Side-chain swaps in a minibinder against a Slackia Hpt domain

The target is an Hpt domain-containing protein from Slackia: MANIKEALAGVADYDAAVERFMGSEAMYVRFLGKFVNDESYGKLVAAMDAGDAKSAFEAAHTLKGTSATLELTDVARATGPVVESLRAGDVEVARTVFPPLKSAYDQAMEVLRAL

The starting design is a helical minibinder of 94 residues: DPELRRELKFWFRGLEALIKRMGAEEEFEDALENVRASARDEGGSPDFLLLRALRLFQRLKRYVEGSDGEDKRMFERIERRGKEVFRKYMREED

Predicted starting complex, target first:
Amino acid sequence: MANIKEALAGVADYDAAVERFMGSEAMYVRFLGKFVNDESYGKLVAAMDAGDAKSAFEAAHTLKGTSATLELTDVARATGPVVESLRAGDVEVARTVFPPLKSAYDQAMEVLRAL
Amino acid sequence: DPELRRELKFWFRGLEALIKRMGAEEEFEDALENVRASARDEGGSPDFLLLRALRLFQRLKRYVEGSDGEDKRMFERIERRGKEVFRKYMREED
Repeated sequence: MANIKEALAGVADYDAAVERFMGSEAMYVRFLGKFVNDESYGKLVAAMDAGDAKSAFEAAHTLKGTSATLELTDVARATGPVVESLRAGDVEVARTVFPPLKSAYDQAMEVLRAL
Repeated sequence: DPELRRELKFWFRGLEALIKRMGAEEEFEDALENVRASARDEGGSPDFLLLRALRLFQRLKRYVEGSDGEDKRMFERIERRGKEVFRKYMREED
């Protein structure tokens, strides 16, 4: 299946994801669609703007888990420093390490919405 | 969908039983608890339960990779059951 795999090149590890979904590309694509509608990223941004480290941590932790399971590798990797800063309660540090996550998320979302 | 959540819980219990049979509970403790927390959230979406169980499944698959005998046969039965649950999931989402 060339068009989905090629469309995701650079934002997702397609082969690892499909293997995780027991060989089901259809299931993987369906959950990618659910990720497009997931509120975790928006909740993270809102909580960081409000200085609410606890809410921001919960959102970032969820985003990291879901992106990792869907093999959105740049998003998962970039979320890590944000999660760790927020675990420590350091919203200001989280804001400074957030731009790579925004970039990875925006890139992934552009690709996922075009599917 | 309560029926889909029940199917996922049964599938998870198969994974849990194999881990216990292998004596590997300590190695999988965090992953097991993550799935249990999702399973206890009866009002929650089955999507989170499924995603967490898939992560547990993938770790267990790697853990039994290269195994012979009953552990591998048990894992293969669990995998077949998972594919049936996924088929039902896709049908209900159509």

The binder meets the target mainly through its third and fourth helices. They cover a nonpolar patch formed by target F21, M22, M27 and F31, bordered by the basic R20, R30 and K34 and by T62 and T69. All structures and binding outcomes here are computed, with none measured. Each variant is built from, and compared with, the best design so far, called the reference.

1. K20R. Of the two, the reference and the K20R variant, neither is predicted to be the better binder. Binder position 20 lies in helix 1 and makes no lasting contact with the target as either lysine or arginine. The swap also preserves the charge, so the interface has little reason to respond. The starting design remains the reference.

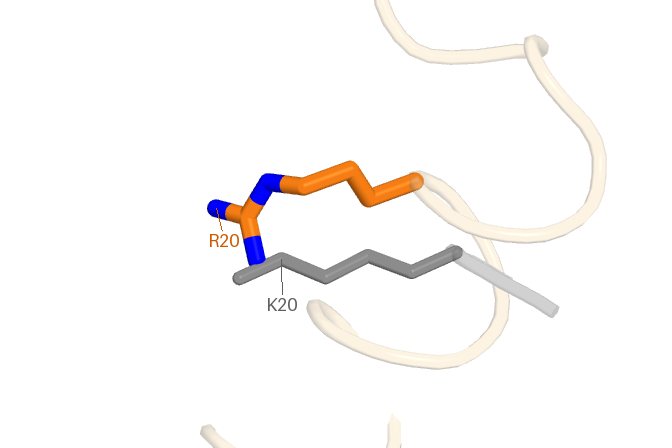
K20R is shown with no target residue near enough to draw; in the close-ups, the old side chain is gray, the new one orange and target residues blue. Throughout, dashed lines are the polar contacts of just the one model drawn; a bond that most other predictions lack is treated as absent in the text.

2. D47V/L51H. If these swaps are introduced, predicted binding weakens greatly. In helix 3, D47 lies against target F31 and forms a salt bridge with K34, while L51 touches F21, F31 and T69. The variant has no reliable bound structure. Valine cannot make the salt bridge, and histidine brings a polar ring to a greasy surface, so either could be responsible. Both are dropped.

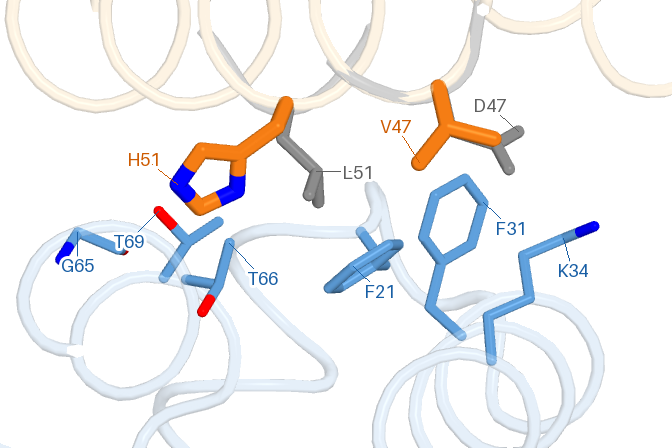
D47V/L51H is overlaid on the earlier design's pose, near target F21, F31, K34 and T69.

3. L51M. Under L51M, the modelled interface becomes neither stronger nor weaker. Methionine keeps leucine's contacts with target F31 and T69 and trades F21 for T66. A flexible nonpolar chain of similar size appears to serve equally well here, and leucine stays.

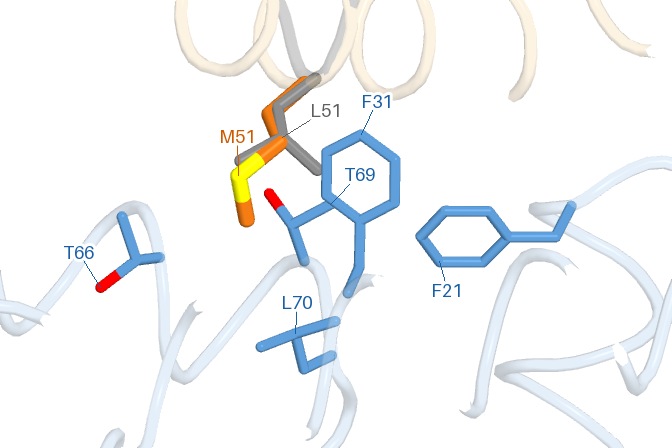
L51M is shown with target F21, F31, T66, T69 and L70.

4. F86W/M90Q. For this pair, the computed verdict is unfavorable. In helix 4, F86 rests on target M22 and M27, while M90 touches A26, M27 and R30 and shares a backbone hydrogen bond with R30. The variant cannot be placed with confidence. Tryptophan may be too large, or glutamine too polar, for the surface around M27. Neither is kept.

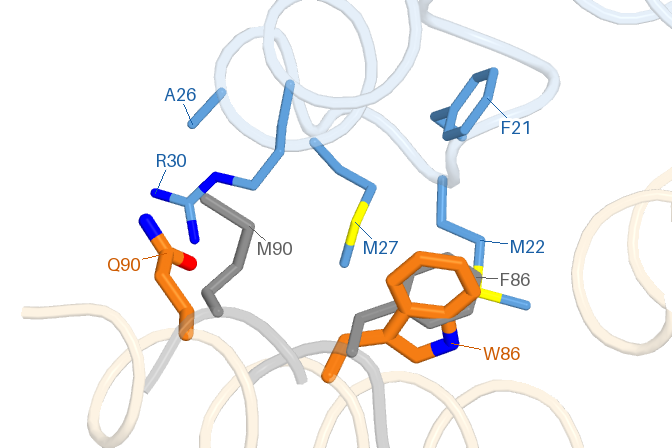
F86W/M90Q is overlaid on the earlier design's pose, near target M22, A26, M27 and R30.

5. F57S/F86H. According to the prediction, this variant binds worse than the reference. F57 in helix 3 and F86 in helix 4 both touch target M22, and F86 also reaches M27. No dependable binding geometry emerges after the swaps. Both put polar groups where phenyl rings covered methionine, which plausibly costs nonpolar burial. The reference is unchanged.

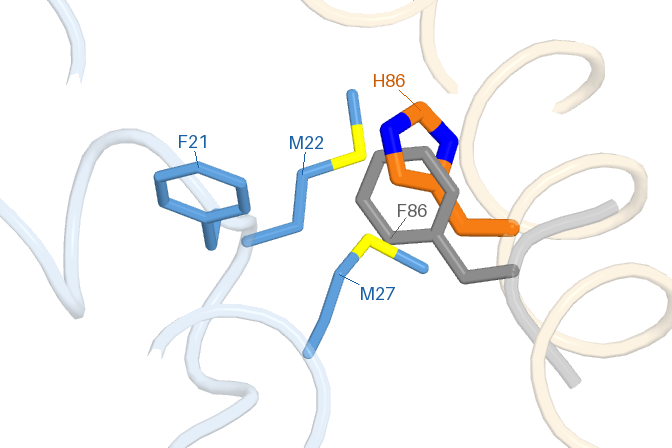
F86H is shown with target F21, M22 and M27.

6. Y89F/D94E. Between this variant and the reference, the better predicted binder is the reference. In helix 4, F89 keeps tyrosine's contact with target M27 but exchanges F31 for R30, gaining a backbone hydrogen bond to R30 as binder M90 loses its own. At the binder's tail, D94 forms a salt bridge with R30, whereas E94 finds no stable partner. Keeping a charge thus need not keep an ion pair, although either swap may explain the decline. Both are discarded.

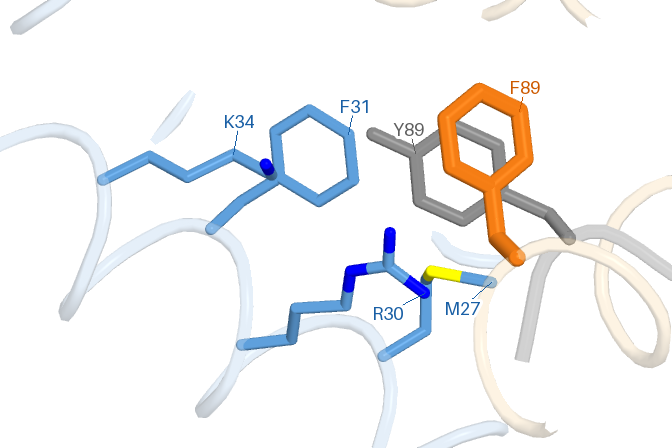
Y89F is shown with target M27, R30, F31 and K34.

7. E79L. With E79L introduced, binding is expected to stay about the same. E79 in helix 4 only grazes target M22. Leucine settles against it, and binder F86 picks up target S24. The added contacts bring no clear benefit, perhaps because they lie at the rim of the site. The swap is not adopted.

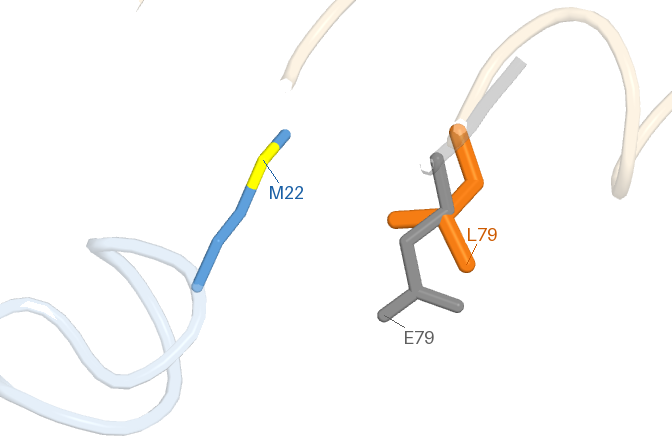
E79L is shown with target M22.

8. E93H. Under E93H, the predicted interface becomes weaker. E93, late in helix 4, lies along target R30 and forms a salt bridge with K34. Histidine stays against R30 and gains a backbone hydrogen bond there, but the bridge disappears. So do binder L54's contact with target R20 and M90's hydrogen bond to R30. A largely neutral ring seems a poor substitute for an acid beside this basic edge, and E93 stays.

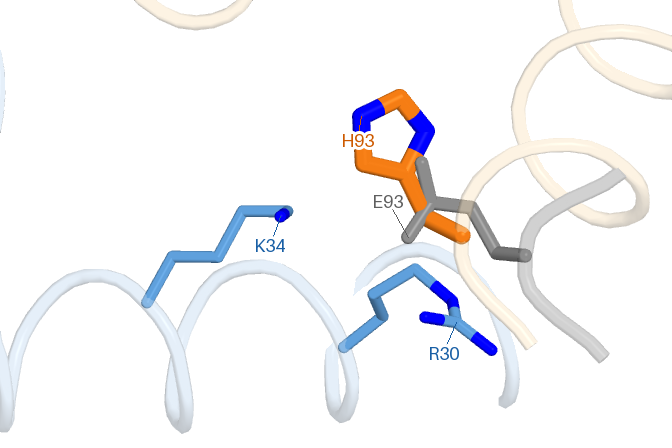
E93H is shown with target R30 and K34.

9. Q58S. For Q58S, the computed verdict is favorable. Glutamine in helix 3 simply leans on target R20, whereas serine both touches it and forms a hydrogen bond with it. The short side chain probably leaves room for the arginine while placing a hydroxyl within its reach. This variant becomes the reference.

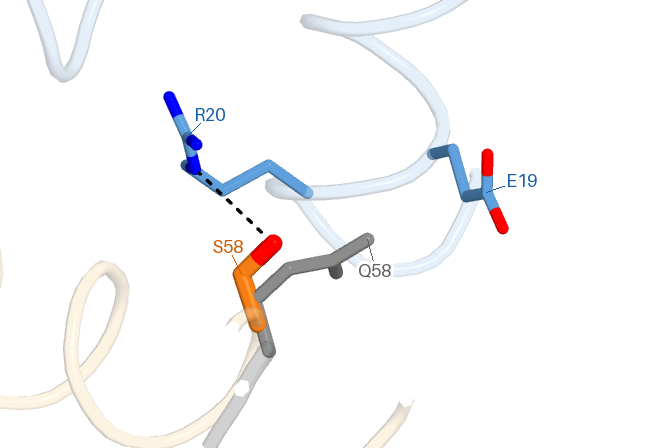
Q58S is shown with target E19 and R20.

10. L54P/K83Q. The prediction has this variant binding far worse than the reference. L54 in helix 3 contacts target R20 and F21, and K83 in helix 4 lies against M22. The variant yields no trustworthy complex. Proline lacks the amide hydrogen that a helix needs and may distort this central one, making it the likelier cause, though K83Q is not tested separately. Neither is carried forward.

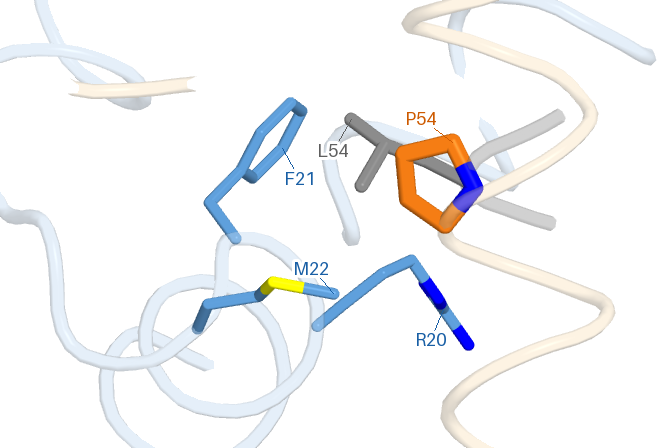
L54P is shown with target R20, F21 and M22.

11. D47S/E93H. Of the two designs, the reference is predicted to bind better. S47 still touches target F31 and K34, and H93 makes a backbone hydrogen bond to R30, but both salt bridges to K34 are gone. That lysine probably needs an acidic partner. Since E93H is already unfavorable alone, the cost of D47S remains uncertain. Both acids are retained.

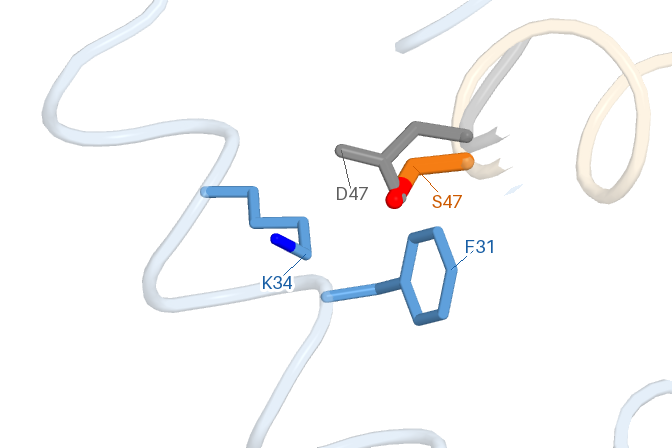
D47S is shown with target F31 and K34.

12. L51F/D94E. If this pair is introduced, modelled binding weakens sharply. F51 adds target T66 and L70 to leucine's contacts with F31 and T69, but binder F86 loses target F21, and E94 again fails to bridge to R30. The rigid ring may wedge the surfaces apart where leucine and methionine fit, though D94E could share the blame. The reference stands.

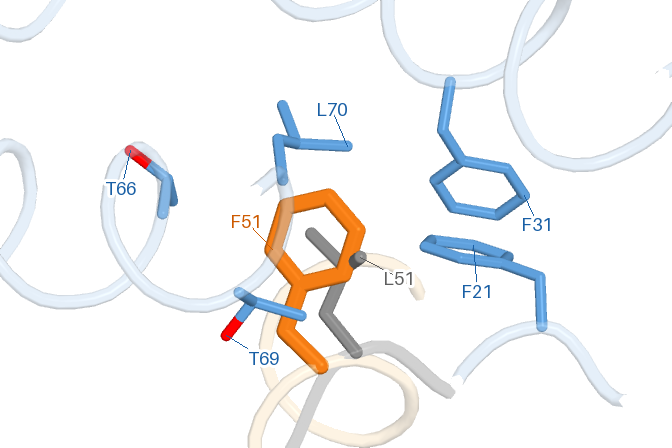
L51F is shown with target F21, F31, T66, T69 and L70.

13. D47L/S58W. Under these swaps, the computed interface becomes much weaker. In the reference, D47 pairs with target K34 and S58 hydrogen-bonds to R20. The variant's position on the target is uncertain. Leucine removes the charge and tryptophan replaces a small hydroxyl with a large ring, so polar anchors at both ends of the helix 3 contact surface are probably lost. Both swaps are dropped.

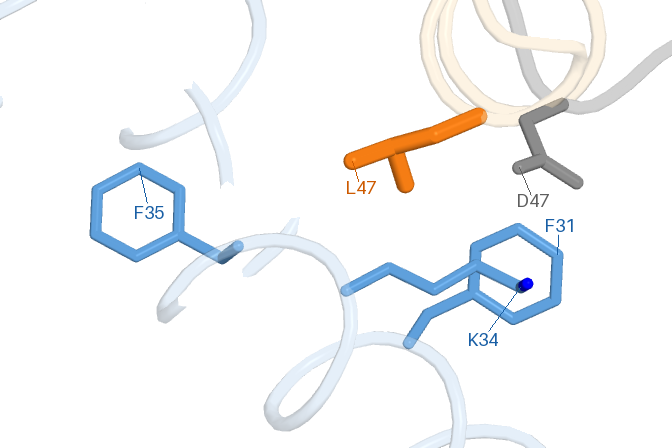
D47L is shown with target F31, K34 and F35.

14. N34Y/F86M. Here the predicted verdict is favorable. Binder N34 in helix 2 has no persistent target contact, but tyrosine reaches target H61. M86 keeps phenylalanine's contacts with F21 and M27, though not M22 in this model. The gain comes despite binder R62 now lying near the like-charged target R20. It may reflect the wider footprint, a pliable nonpolar chain fitting position 86 better than the rings tried there, or both. The two swaps enter the reference.

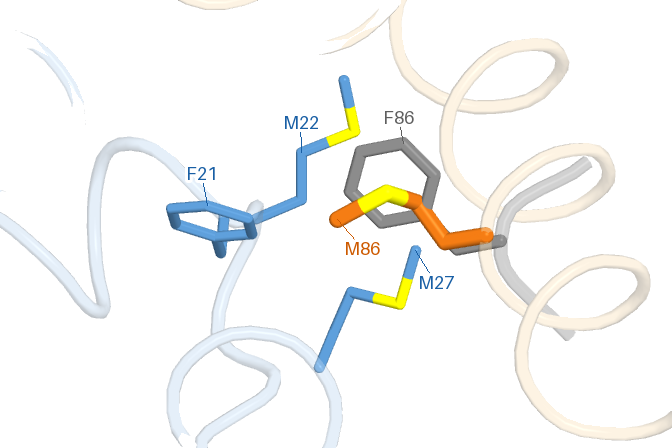
F86M is shown with target F21, M22 and M27.

15. D47W/S58W. According to the prediction, this variant binds far worse than the reference. W47 spreads over target F31, K34, F35, D38 and T66 but cannot form the salt bridge. W58 touches E19 and R20 and hydrogen-bonds to the R20 backbone. Binder L51 gains target F21 and T66, while L54 loses R20. The broader contact apparently fails to compensate for the lost ion pair or for the strain of fitting large rings. Neither swap is kept.

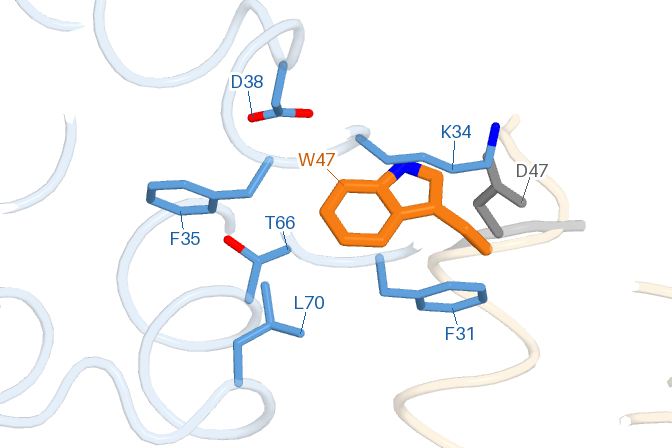
D47W is shown with target F31, K34, F35, D38 and T66.

16. F48Y. Of the reference and the F48Y variant, the better predicted binder is the variant. F48 in helix 3 rests against target T62. Tyrosine preserves that contact, adds T66 and forms a hydrogen bond with D38. The only chemical addition is a hydroxyl, which likely helps by reaching a carboxylate while the ring remains seated. Y48 joins the reference.

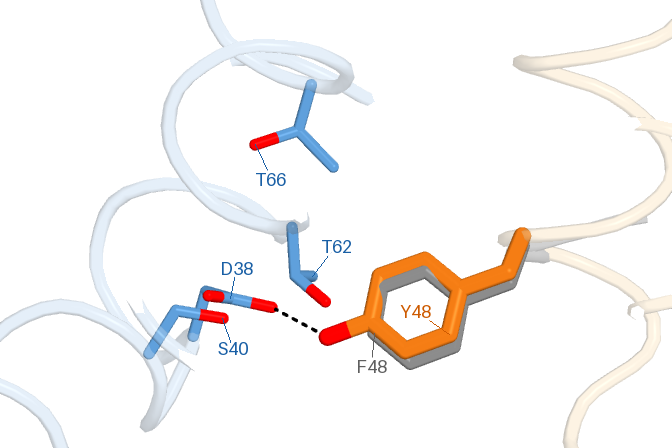
F48Y is shown with target D38, S40, T62 and T66.

17. L50K. If L50K is introduced, binding is predicted to weaken greatly. Lysine, like leucine, touches target F31 from helix 3, but its neighbors change. Binder L51 gains target F21 and loses a backbone hydrogen bond to T69, L54 leaves R20, and S58 loses its hydrogen bond to R20. A positive charge on this nonpolar patch, near the target's basic residues, probably unsettles the helix's fit. The swap is dropped.

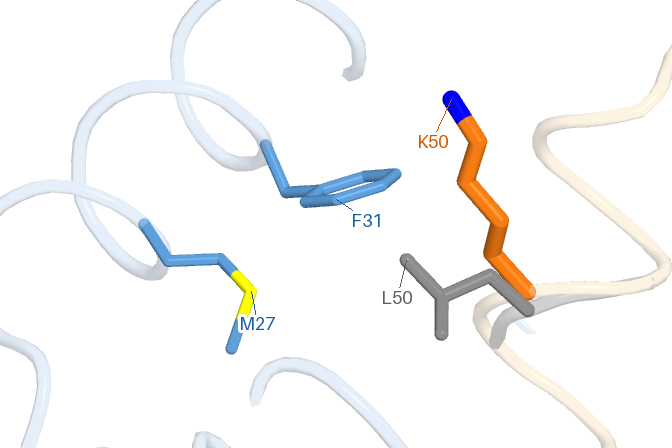
L50K is shown with target M27 and F31.

18. L50F/Y89M. Under this pair, the modelled interface becomes stronger. Where leucine touches only target F31, F50 reaches F21, M27 and F31. M89 keeps tyrosine's contacts with M27 and F31 and adds a backbone hydrogen bond to R30, while binder L51 loses its backbone bond to T69. The ring may fill the nonpolar patch more completely as the slimmer methionine makes room, but their contributions cannot be separated. Both pass into the reference.

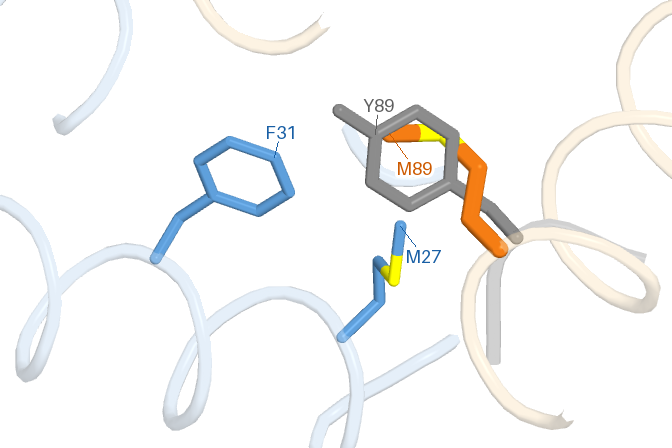
Y89M is shown with target M27 and F31.

19. S58P/K83N. For these swaps, the computed verdict is strongly unfavorable. P58 still touches target R20 but loses serine's hydrogen bond, and N83 only brushes M22, against which lysine lay. Binder M90 stops resting on R30. Backbone hydrogen bonds appear from binder L51 to T69 and from L54 to R20, without rescuing the variant. Proline may bend helix 3, and asparagine may be too short to cover M22. Neither is kept.

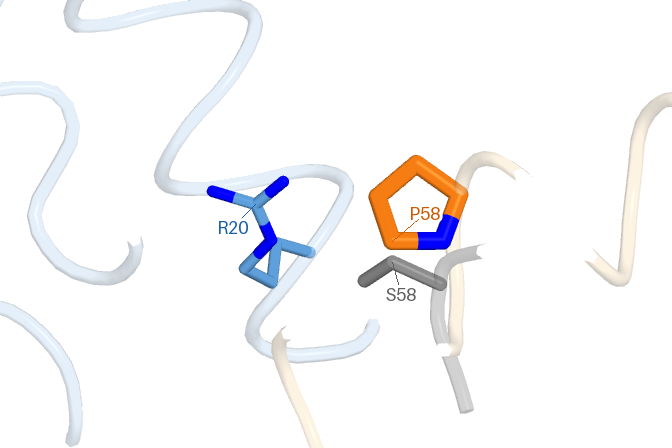
S58P is shown with target R20.

The best design is the variant from paragraph 18, carrying N34Y/F48Y/L50F/Q58S/F86M/Y89M. It has a confidently modelled interface and is predicted to bind far better than the start. Its sequence is: DPELRRELKFWFRGLEALIKRMGAEEEFEDALEYVRASARDEGGSPDYLFLRALRLFSRLKRYVEGSDGEDKRMFERIERRGKEVMRKMMREED

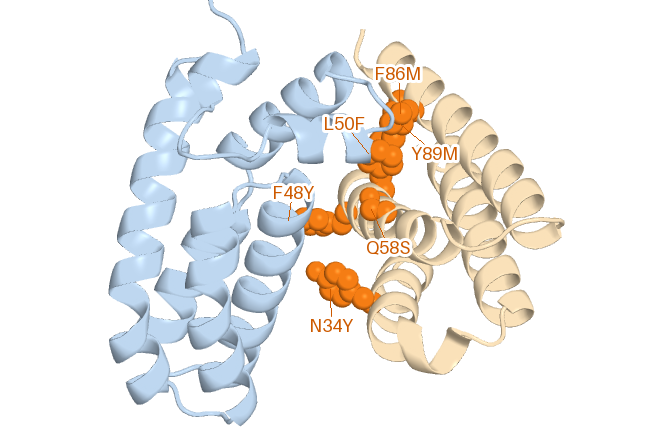
The final complex is shown with the target pale blue, the binder pale orange and the side chains that differ from the start as orange spheres.

The predictions favor a closely fitted nonpolar center over target F21, M22, M27 and F31. Binder F50, L51 and L54 supply it from helix 3, and methionines 86, 89 and 90 from helix 4, with W11, F57 and K83 covering M22. Position 51 accepts leucine or methionine. Y34 extends the surface to target H61, although its benefit, like those of F50, M86 and M89, is seen only in a paired swap.

Around that center, the predictions favor well-placed polar partners: a small hydroxyl at binder position 58 for target R20, tyrosine at 48 for D38, and the acids D47, E93 and D94 for K34 and R30. They disfavor lysine at 50 and histidine at 93. Paired swaps also caution against removing the acid at 47, lengthening it at 94, placing polar groups on the nonpolar patch, putting proline in helix 3, and forcing large rings into positions 47, 51 and 58. Added contacts alone do not ensure better predicted binding: the favored side chains suit both the space and the chemistry they face.